The surface this nanobody covers is made of a short strand near the target's N-terminus, the loops on either side of it, and neighbouring stretches of helix. The target is a bacterial protein annotated as a plasmid stabilization system component.

Target sequence: MTFKDVYILKDAVNDLEDGKIFYDQQELGVGDYFWDSVLADMESLMIHAGIHKKSNALHQMLAKRFPYVIYYEIKNDIVYVVAVLPMRRNPVWIIKKLEERS

Starting nanobody: QVQLQESGGGLVQPGGSLRLSCAASGSDYVPLEMGWYRQPPGKQREWVATISLNGKTNYADSVKGRFAISRDNAKNTVYLQMNDLKPEDTAVYYCNARTTRLESWGQGTQVTVSS

Here is the predicted structure of the unmutated complex.
């Protein structure tokens, strides 16, 4: 069973860009690896969406290769990726950030 | 699905330049890939260039070095800078946008390279 599509919202693309900048500052080229890896994780939601932990109306998928969480929701069999945020942020900050995007 | 609207086509002399634009509207999601295709008179539509969400580009051999694709994810817009235009570049140019499963096309913009 696959979903109709996976849509990446603008705020999530901004999160990817921020992560890319962060990792390129650590070592040039790592930002592209971060981007490609996390994007591949998002694309896997075509098959795996709905199985991940859900809190505050959003599912949370751990990125496979980077310490990030992919937040998504499902509406009408379409997966919407809302945010891609570092997993070690203050939980109150995460909730507040996600509410700003709802 | 996004709605795609091309602009920037026209009549230009050989050796000239044009810049095509294509804006995606009708949603707040960002396509994974955007690109340009063209249909020369009497021929099938052919791929010209694509650009990924991360900015990685690919070009058909016939345009490599003369055309440059770029995108602005904040504006959901893709561009095609066409330099050193040749009569064989005459075609209707179509904007394309792709998600994981779906594909959207613009209505096309005419580019004519003639003296």
């Amino acid at each position: 069973m696959t979903f109709k599509d996976v849509y990446i919202l603008k705020d999530a693309v901004n999160d990817l860009e921020d992560g890319k900048i962060f990792y390129d500052q650590q070592e040039l080229g790592v930002g592209d690896y971060f981007w490609d890896s996390v994007l591949a994780d998002m694309e896997s939601l075509m098959i795996h969406a709905g199985i991940h932990k859900k809190s505050n109306a959003l599912h949370q998928m751990l990125a496979k290769r980077f310490p990030y969480v992919i937040y998504y929701e499902i509406k009408n069999d379409i997966v919407y990726v809302v945010a891609v945020l570092p997993m070690r942020r203050n939980p109150v900050w995460i909730i507040k950030k996600l509410e700003e995007r709802s | 699905q996004v709605q795609l609207q091309e602009s920037g086509g026209g009549l230009v002399q050989p050796g000239g330049s044009l810049r095509l634009s294509c804006a995606a509207s009708g949603s707040d999601y960002v396509p994974l890939e955007m690109g340009w295709y063209r249909q020369p008179p009497g021929k099938q539509r052919e791929w010209v260039a694509t650009i990924s969400l991360n900015g990685k580009t690919n070009y058909a051999d016939s345009v490599k070095g003369r055309f440059a694709i770029s995108r602005d994810n904040a504006k959901n817009t893709v561009y095609l800078q066409m330099n050193d235009l040749k009569p064989e570049d005459t075609a209707v140019y179509y904007c394309n946008a792709r998600t994981t499963r779906l594909e959207s096309w613009g209505q096309g913009t005419q580019v004519t390279v003639s003296s």

Residues are numbered sequentially along each chain, not by an antibody scheme. Every structure and outcome here is computed, and no affinity has been measured. Each round mutates the reference, meaning the best design so far, and is compared with it.

## Round 1

What happens when the nanobody takes Y29L in CDR1 together with L53G in CDR2?

Prediction: The double mutant binds far more weakly. In the reference, Y29 rests against target Y7, and L53 against target V13 and W35. Both mutations shrink a packing side chain, but the mutant has no reliable pose and their effects cannot be separated.

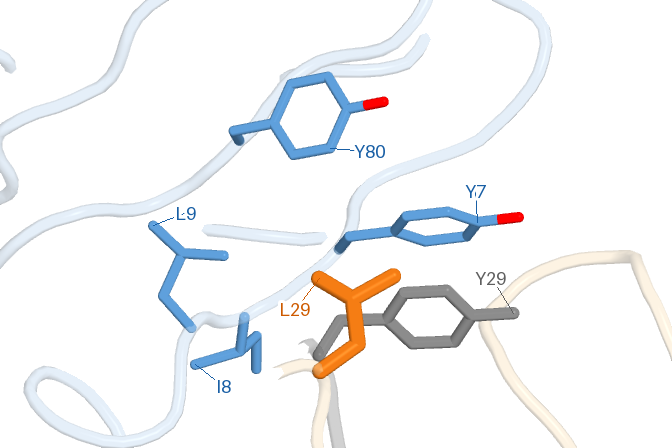
Y29L near target Y7, I8, L9 and Y80, with the old side chain gray, the new one orange and target residues blue. Throughout, dashed lines are the polar contacts of just the one model drawn; the text counts only contacts that most of the models share.

## Round 2

How does D28T, in CDR1, affect binding?

Prediction: Binding stays about the same, and the reference is kept. Aspartate and threonine both hydrogen-bond to target K10 backbone to backbone, which probably explains why the side chain can be swapped.

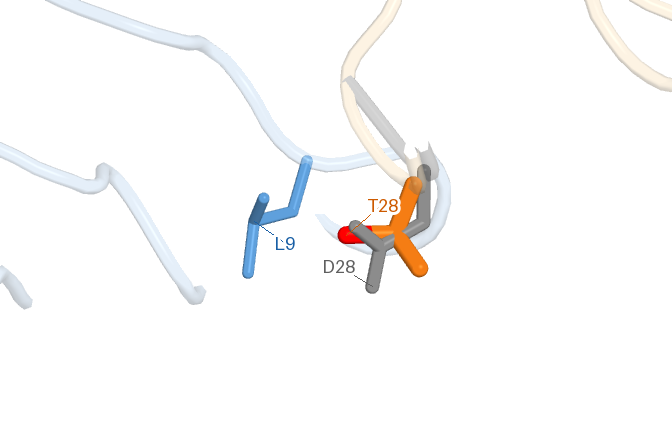
D28T beside target L9.

## Round 3

What does V30P do in CDR1?

Prediction: It weakens binding greatly. V30 forms a main-chain hydrogen bond with target I8 and packs against target K10 and V13. Proline lacks an amide hydrogen and restricts the backbone, so it may disrupt this pairing, though the mutant's placement is too uncertain to tell.

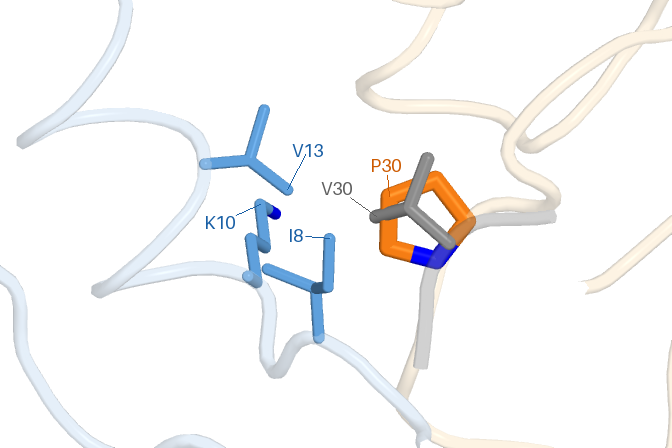
V30P with target I8, K10 and V13.

## Round 4

How does the nanobody fare with N54Y in CDR2?

Prediction: It binds much more weakly. N54 hydrogen-bonds to target K20 and D32 and lies against target W35. A rigid aromatic ring may fit poorly among these partners, but no dependable pose emerges to confirm that.

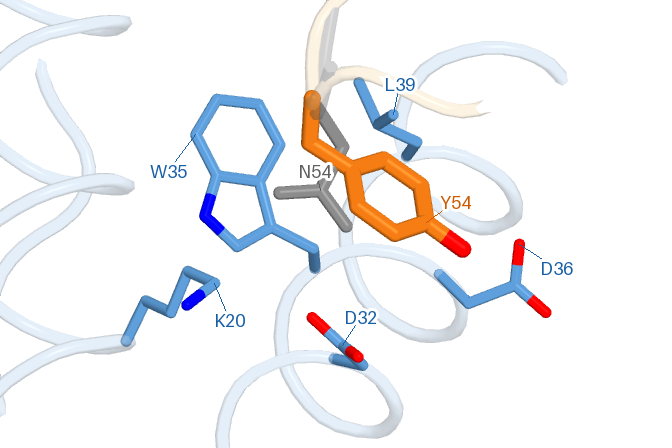
N54Y among target K20, D32, W35, D36 and L39.

## Round 5

What is the effect of L53G on its own?

Prediction: Binding is weaker. Leucine covers target V13 and W35, whereas glycine only grazes W35. Nanobody framework residue N73 gains a hydrogen bond to target E17, which apparently does not make up for the lost hydrophobic packing.

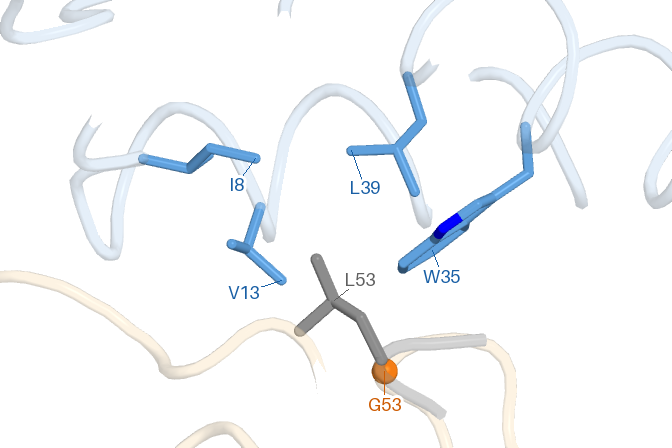
L53G with target I8, V13, W35 and L39.

## Round 6

What follows from R101Y in CDR3?

Prediction: Much weaker binding follows. R101 hydrogen-bonds to target D5 through its backbone, as tyrosine could in principle also do. The mutant cannot be placed with confidence, and the known contact does not explain the loss.

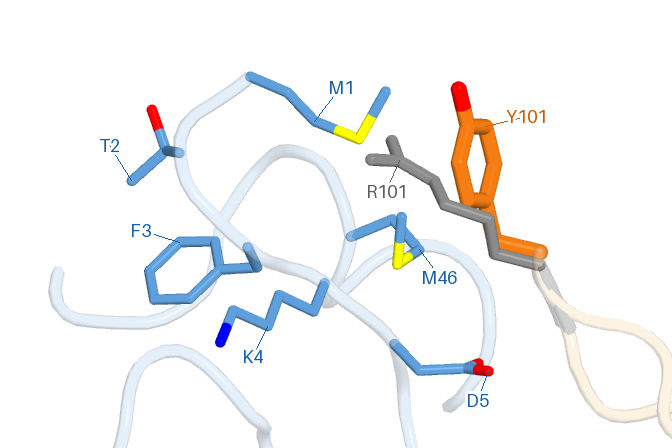
R101Y near target M1 through D5, and M46.

## Round 7

How does L53Y, in CDR2, compare with the reference?

Prediction: This variant binds far more weakly. Its pose is unresolved, but tyrosine may be too bulky or polar for leucine's place against target V13 and W35. Taken with the glycine result, this suggests a site suited to a medium-sized hydrophobic side chain.

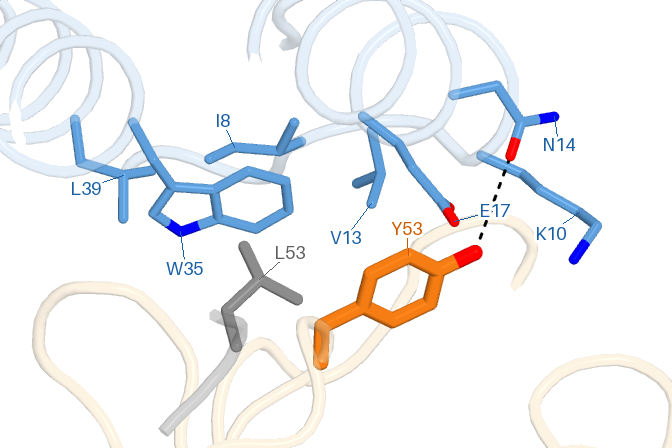
L53Y surrounded by target I8, K10, V13, N14, E17, W35 and L39.

## Round 8

What does N54S change in CDR2?

Prediction: The nanobody binds more weakly. Serine is polar but may be too short to reproduce asparagine's hydrogen bonds to target K20 and D32. With no trustworthy pose, that remains an inference.

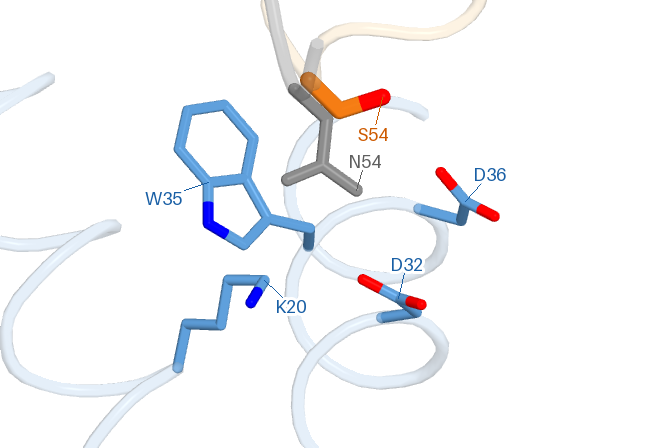
N54S facing target K20, D32, W35 and D36.

## Round 9

What comes of pairing Y29L in CDR1 with N54I in CDR2?

Prediction: The pair weakens binding sharply. Leucine replaces the ring that lies on target Y7, and isoleucine cannot make asparagine's side-chain hydrogen bonds to target K20 and D32. The mutant's arrangement is uncertain, and neither mutation is tested alone, so neither can be singled out.

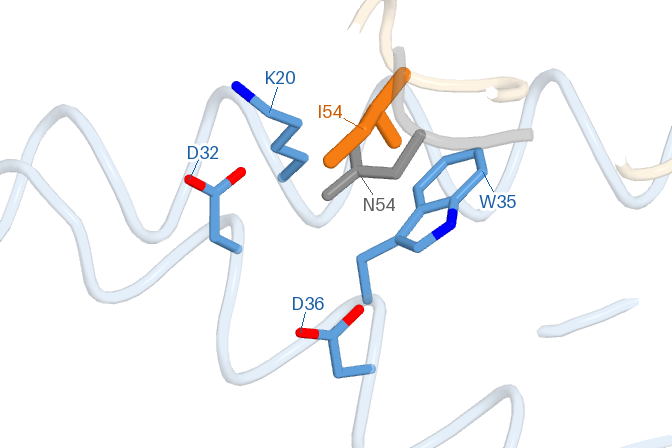
N54I facing target K20, D32, W35 and D36.

## Round 10

How does Y29I, in CDR1, affect binding?

Prediction: The mutant binds more tightly and becomes the reference. Isoleucine packs on target Y7, as tyrosine does. Elsewhere, the backbone of nanobody Q1 gains a hydrogen bond to Y7, while nanobody T100 now packs on target V6 and hydrogen-bonds to its backbone. The smaller, still hydrophobic side chain may let the nanobody settle closer to the strand.

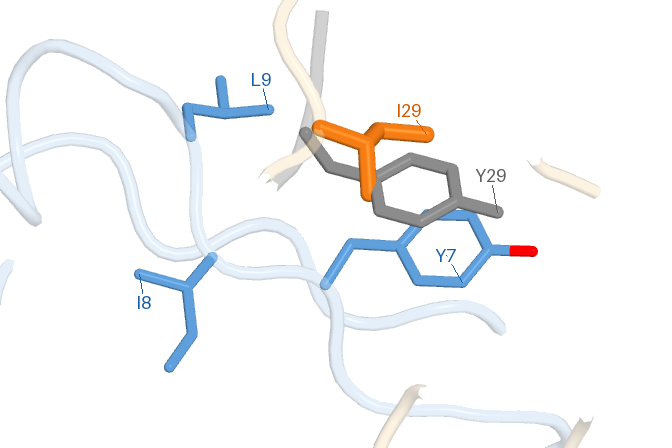
Y29I alongside target Y7, I8 and L9.

## Round 11

What happens with N54R in CDR2?

Prediction: Binding is tighter, and R54 is carried forward with I29. Asparagine's hydrogen bonds to target K20 and D32 give way to salt bridges with target D32 and D36, and arginine packs against both D32 and W35. Its length and positive charge, which the other substitutions here lack, seem to suit this acidic patch.

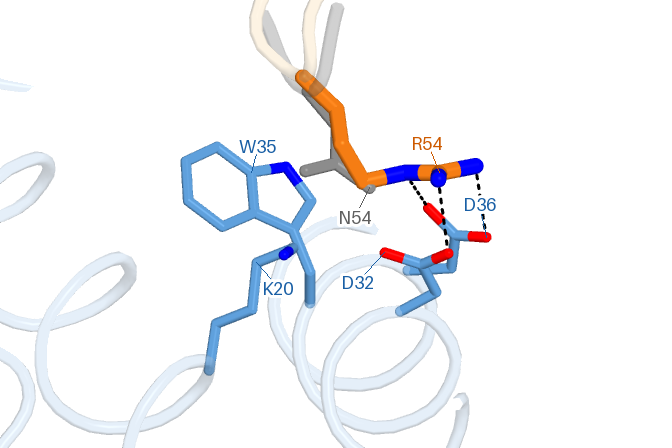
N54R facing target K20, D32, W35 and D36.

## Round 12

What is the effect of I29T in CDR1?

Prediction: Binding becomes far weaker. Threonine still touches target Y7 and adds target Y80, and nanobody N73 packs on target V13. However, nanobody T100 loses its hydrogen bond and packing with target V6, and nanobody L102 stops packing on target D5. A small polar residue at 29 appears to seat CDR3 less well.

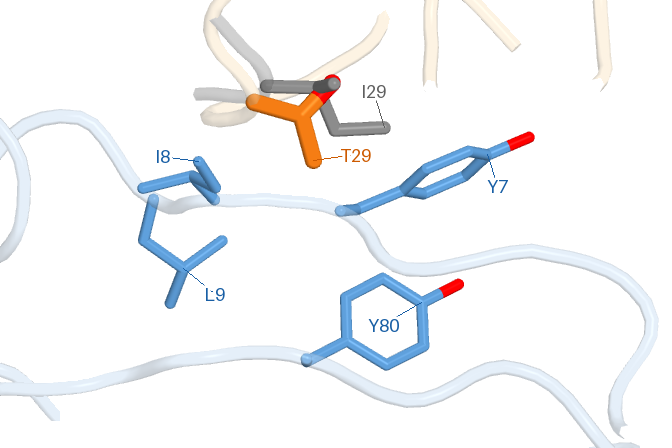
I29T with target Y7, I8, L9 and Y80.

## Round 13

How does the nanobody fare with T99D in CDR3?

Prediction: It binds much more weakly. T99 hydrogen-bonds to target D5 and packs on target Y7. Aspartate keeps the packing but brings a negative charge close to D5, and nanobody T100 loses its hold on target V6. Repulsion probably adds to the cost of the lost hydrogen bond.

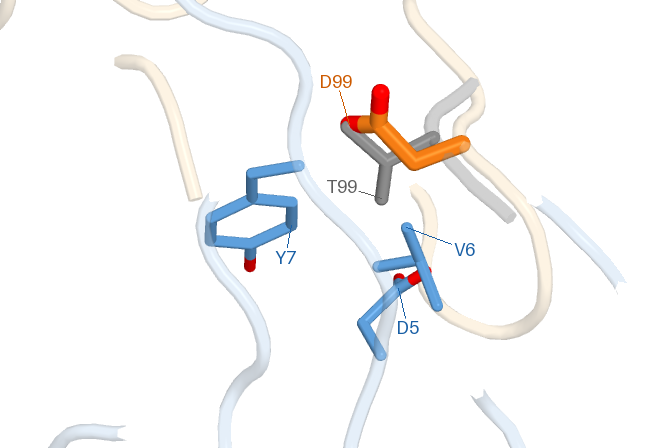
T99D next to target D5, V6 and Y7.

## Round 14

What do V30I and L32K do together in CDR1?

Prediction: They tighten binding, and both join the reference. I30 preserves valine's main-chain bond with target I8 and its packing on target K10 and V13. Nanobody L32 packs on target I8 and E43, whereas K32 lies against target L39 and forms a salt bridge with E43. That charge pair is a plausible source of the gain, but neither mutation is tested separately.

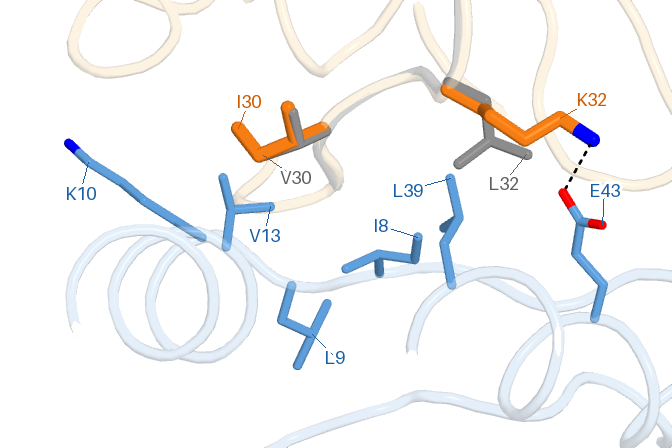
V30I and L32K with target I8, L9, K10, V13, L39 and E43.

## Round 15

What follows from L53R in CDR2?

Prediction: Binding weakens greatly, and no convincing pose is found. Arginine puts a long, charged side chain where leucine meets target V13 and W35. Although it helps next door at nanobody position 54, it probably mismatches this hydrophobic spot.

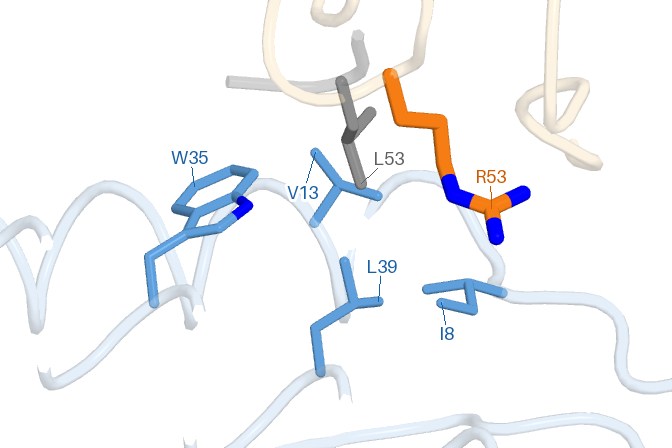
L53R with target I8, V13, W35 and L39.

## Round 16

How does R98K, in CDR3, compare with the reference?

Prediction: Binding is essentially unchanged, so R98 stays. Neither residue makes a lasting contact with the target, and the positive charge is conserved, which fits the lack of effect.

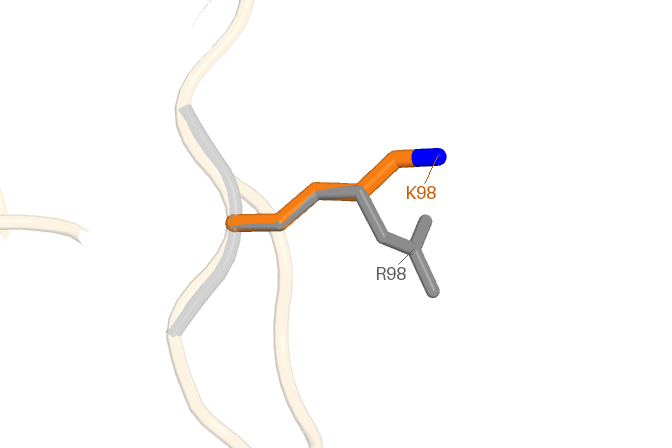
R98K, with no target residue close enough to be drawn.

## Round 17

What does T99V change in CDR3?

Prediction: The mutant binds far more weakly. Valine has nearly threonine's shape and packs on target D5 and Y7, but it lacks the hydroxyl that hydrogen-bonds to D5. Since aspartate also loses that bond and fares poorly, the hydroxyl appears to be important.

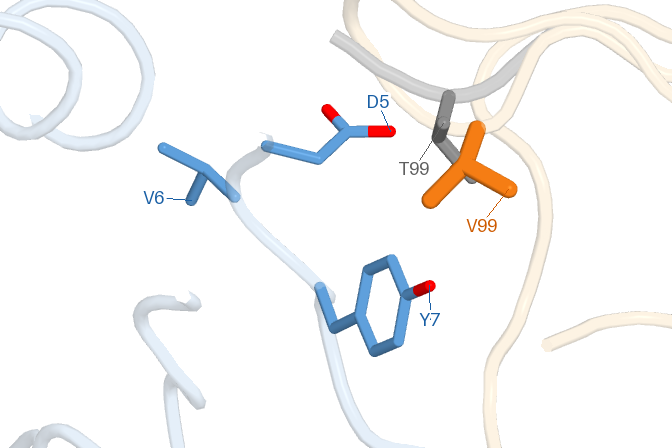
T99V next to target D5, V6 and Y7.

## The final design

The best design overall comes from round 14 and carries Y29I, V30I, L32K and N54R. It is predicted to bind far more tightly than the starting nanobody, with a confidently modelled interface.

Final sequence: QVQLQESGGGLVQPGGSLRLSCAASGSDIIPKEMGWYRQPPGKQREWVATISLRGKTNYADSVKGRFAISRDNAKNTVYLQMNDLKPEDTAVYYCNARTTRLESWGQGTQVTVSS

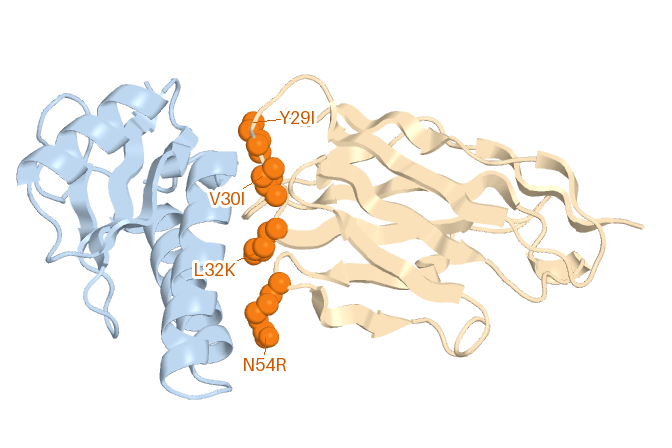
The whole final complex, with the target pale blue, the nanobody pale orange and the side chains that differ from the start as orange spheres.

## What this target wants from a binder

Along the target's N-terminal stretch, the predictions favor main-chain hydrogen bonds backed by close packing. Nanobody positions 28 and 30 pair with the backbone of target K10 and I8, and the backbone of nanobody residues 100 to 102 bonds to target D5. Isoleucine is the preferred residue tested at 29, against target Y7, and valine or isoleucine fits at 30. Threonine is favored at 99, where its hydroxyl can reach D5. R101, which in the final model also contacts target F3 and M46, is best kept.

On the helices, the predictions favor a medium-sized hydrophobic residue, leucine, at nanobody position 53 against target V13 and W35. They also favor long, positive side chains opposite the acidic residues: arginine at 54 for target D32 and D36, and probably lysine at nanobody position 32 for target E43, though its gain is shared with V30I.

The computed results argue against threonine at nanobody position 29, proline at 30, glycine, tyrosine or arginine at 53, serine or tyrosine at 54, aspartate or valine at 99, and tyrosine at 101. Positions 28 and 98 tolerate the swaps tried, with no predicted gain.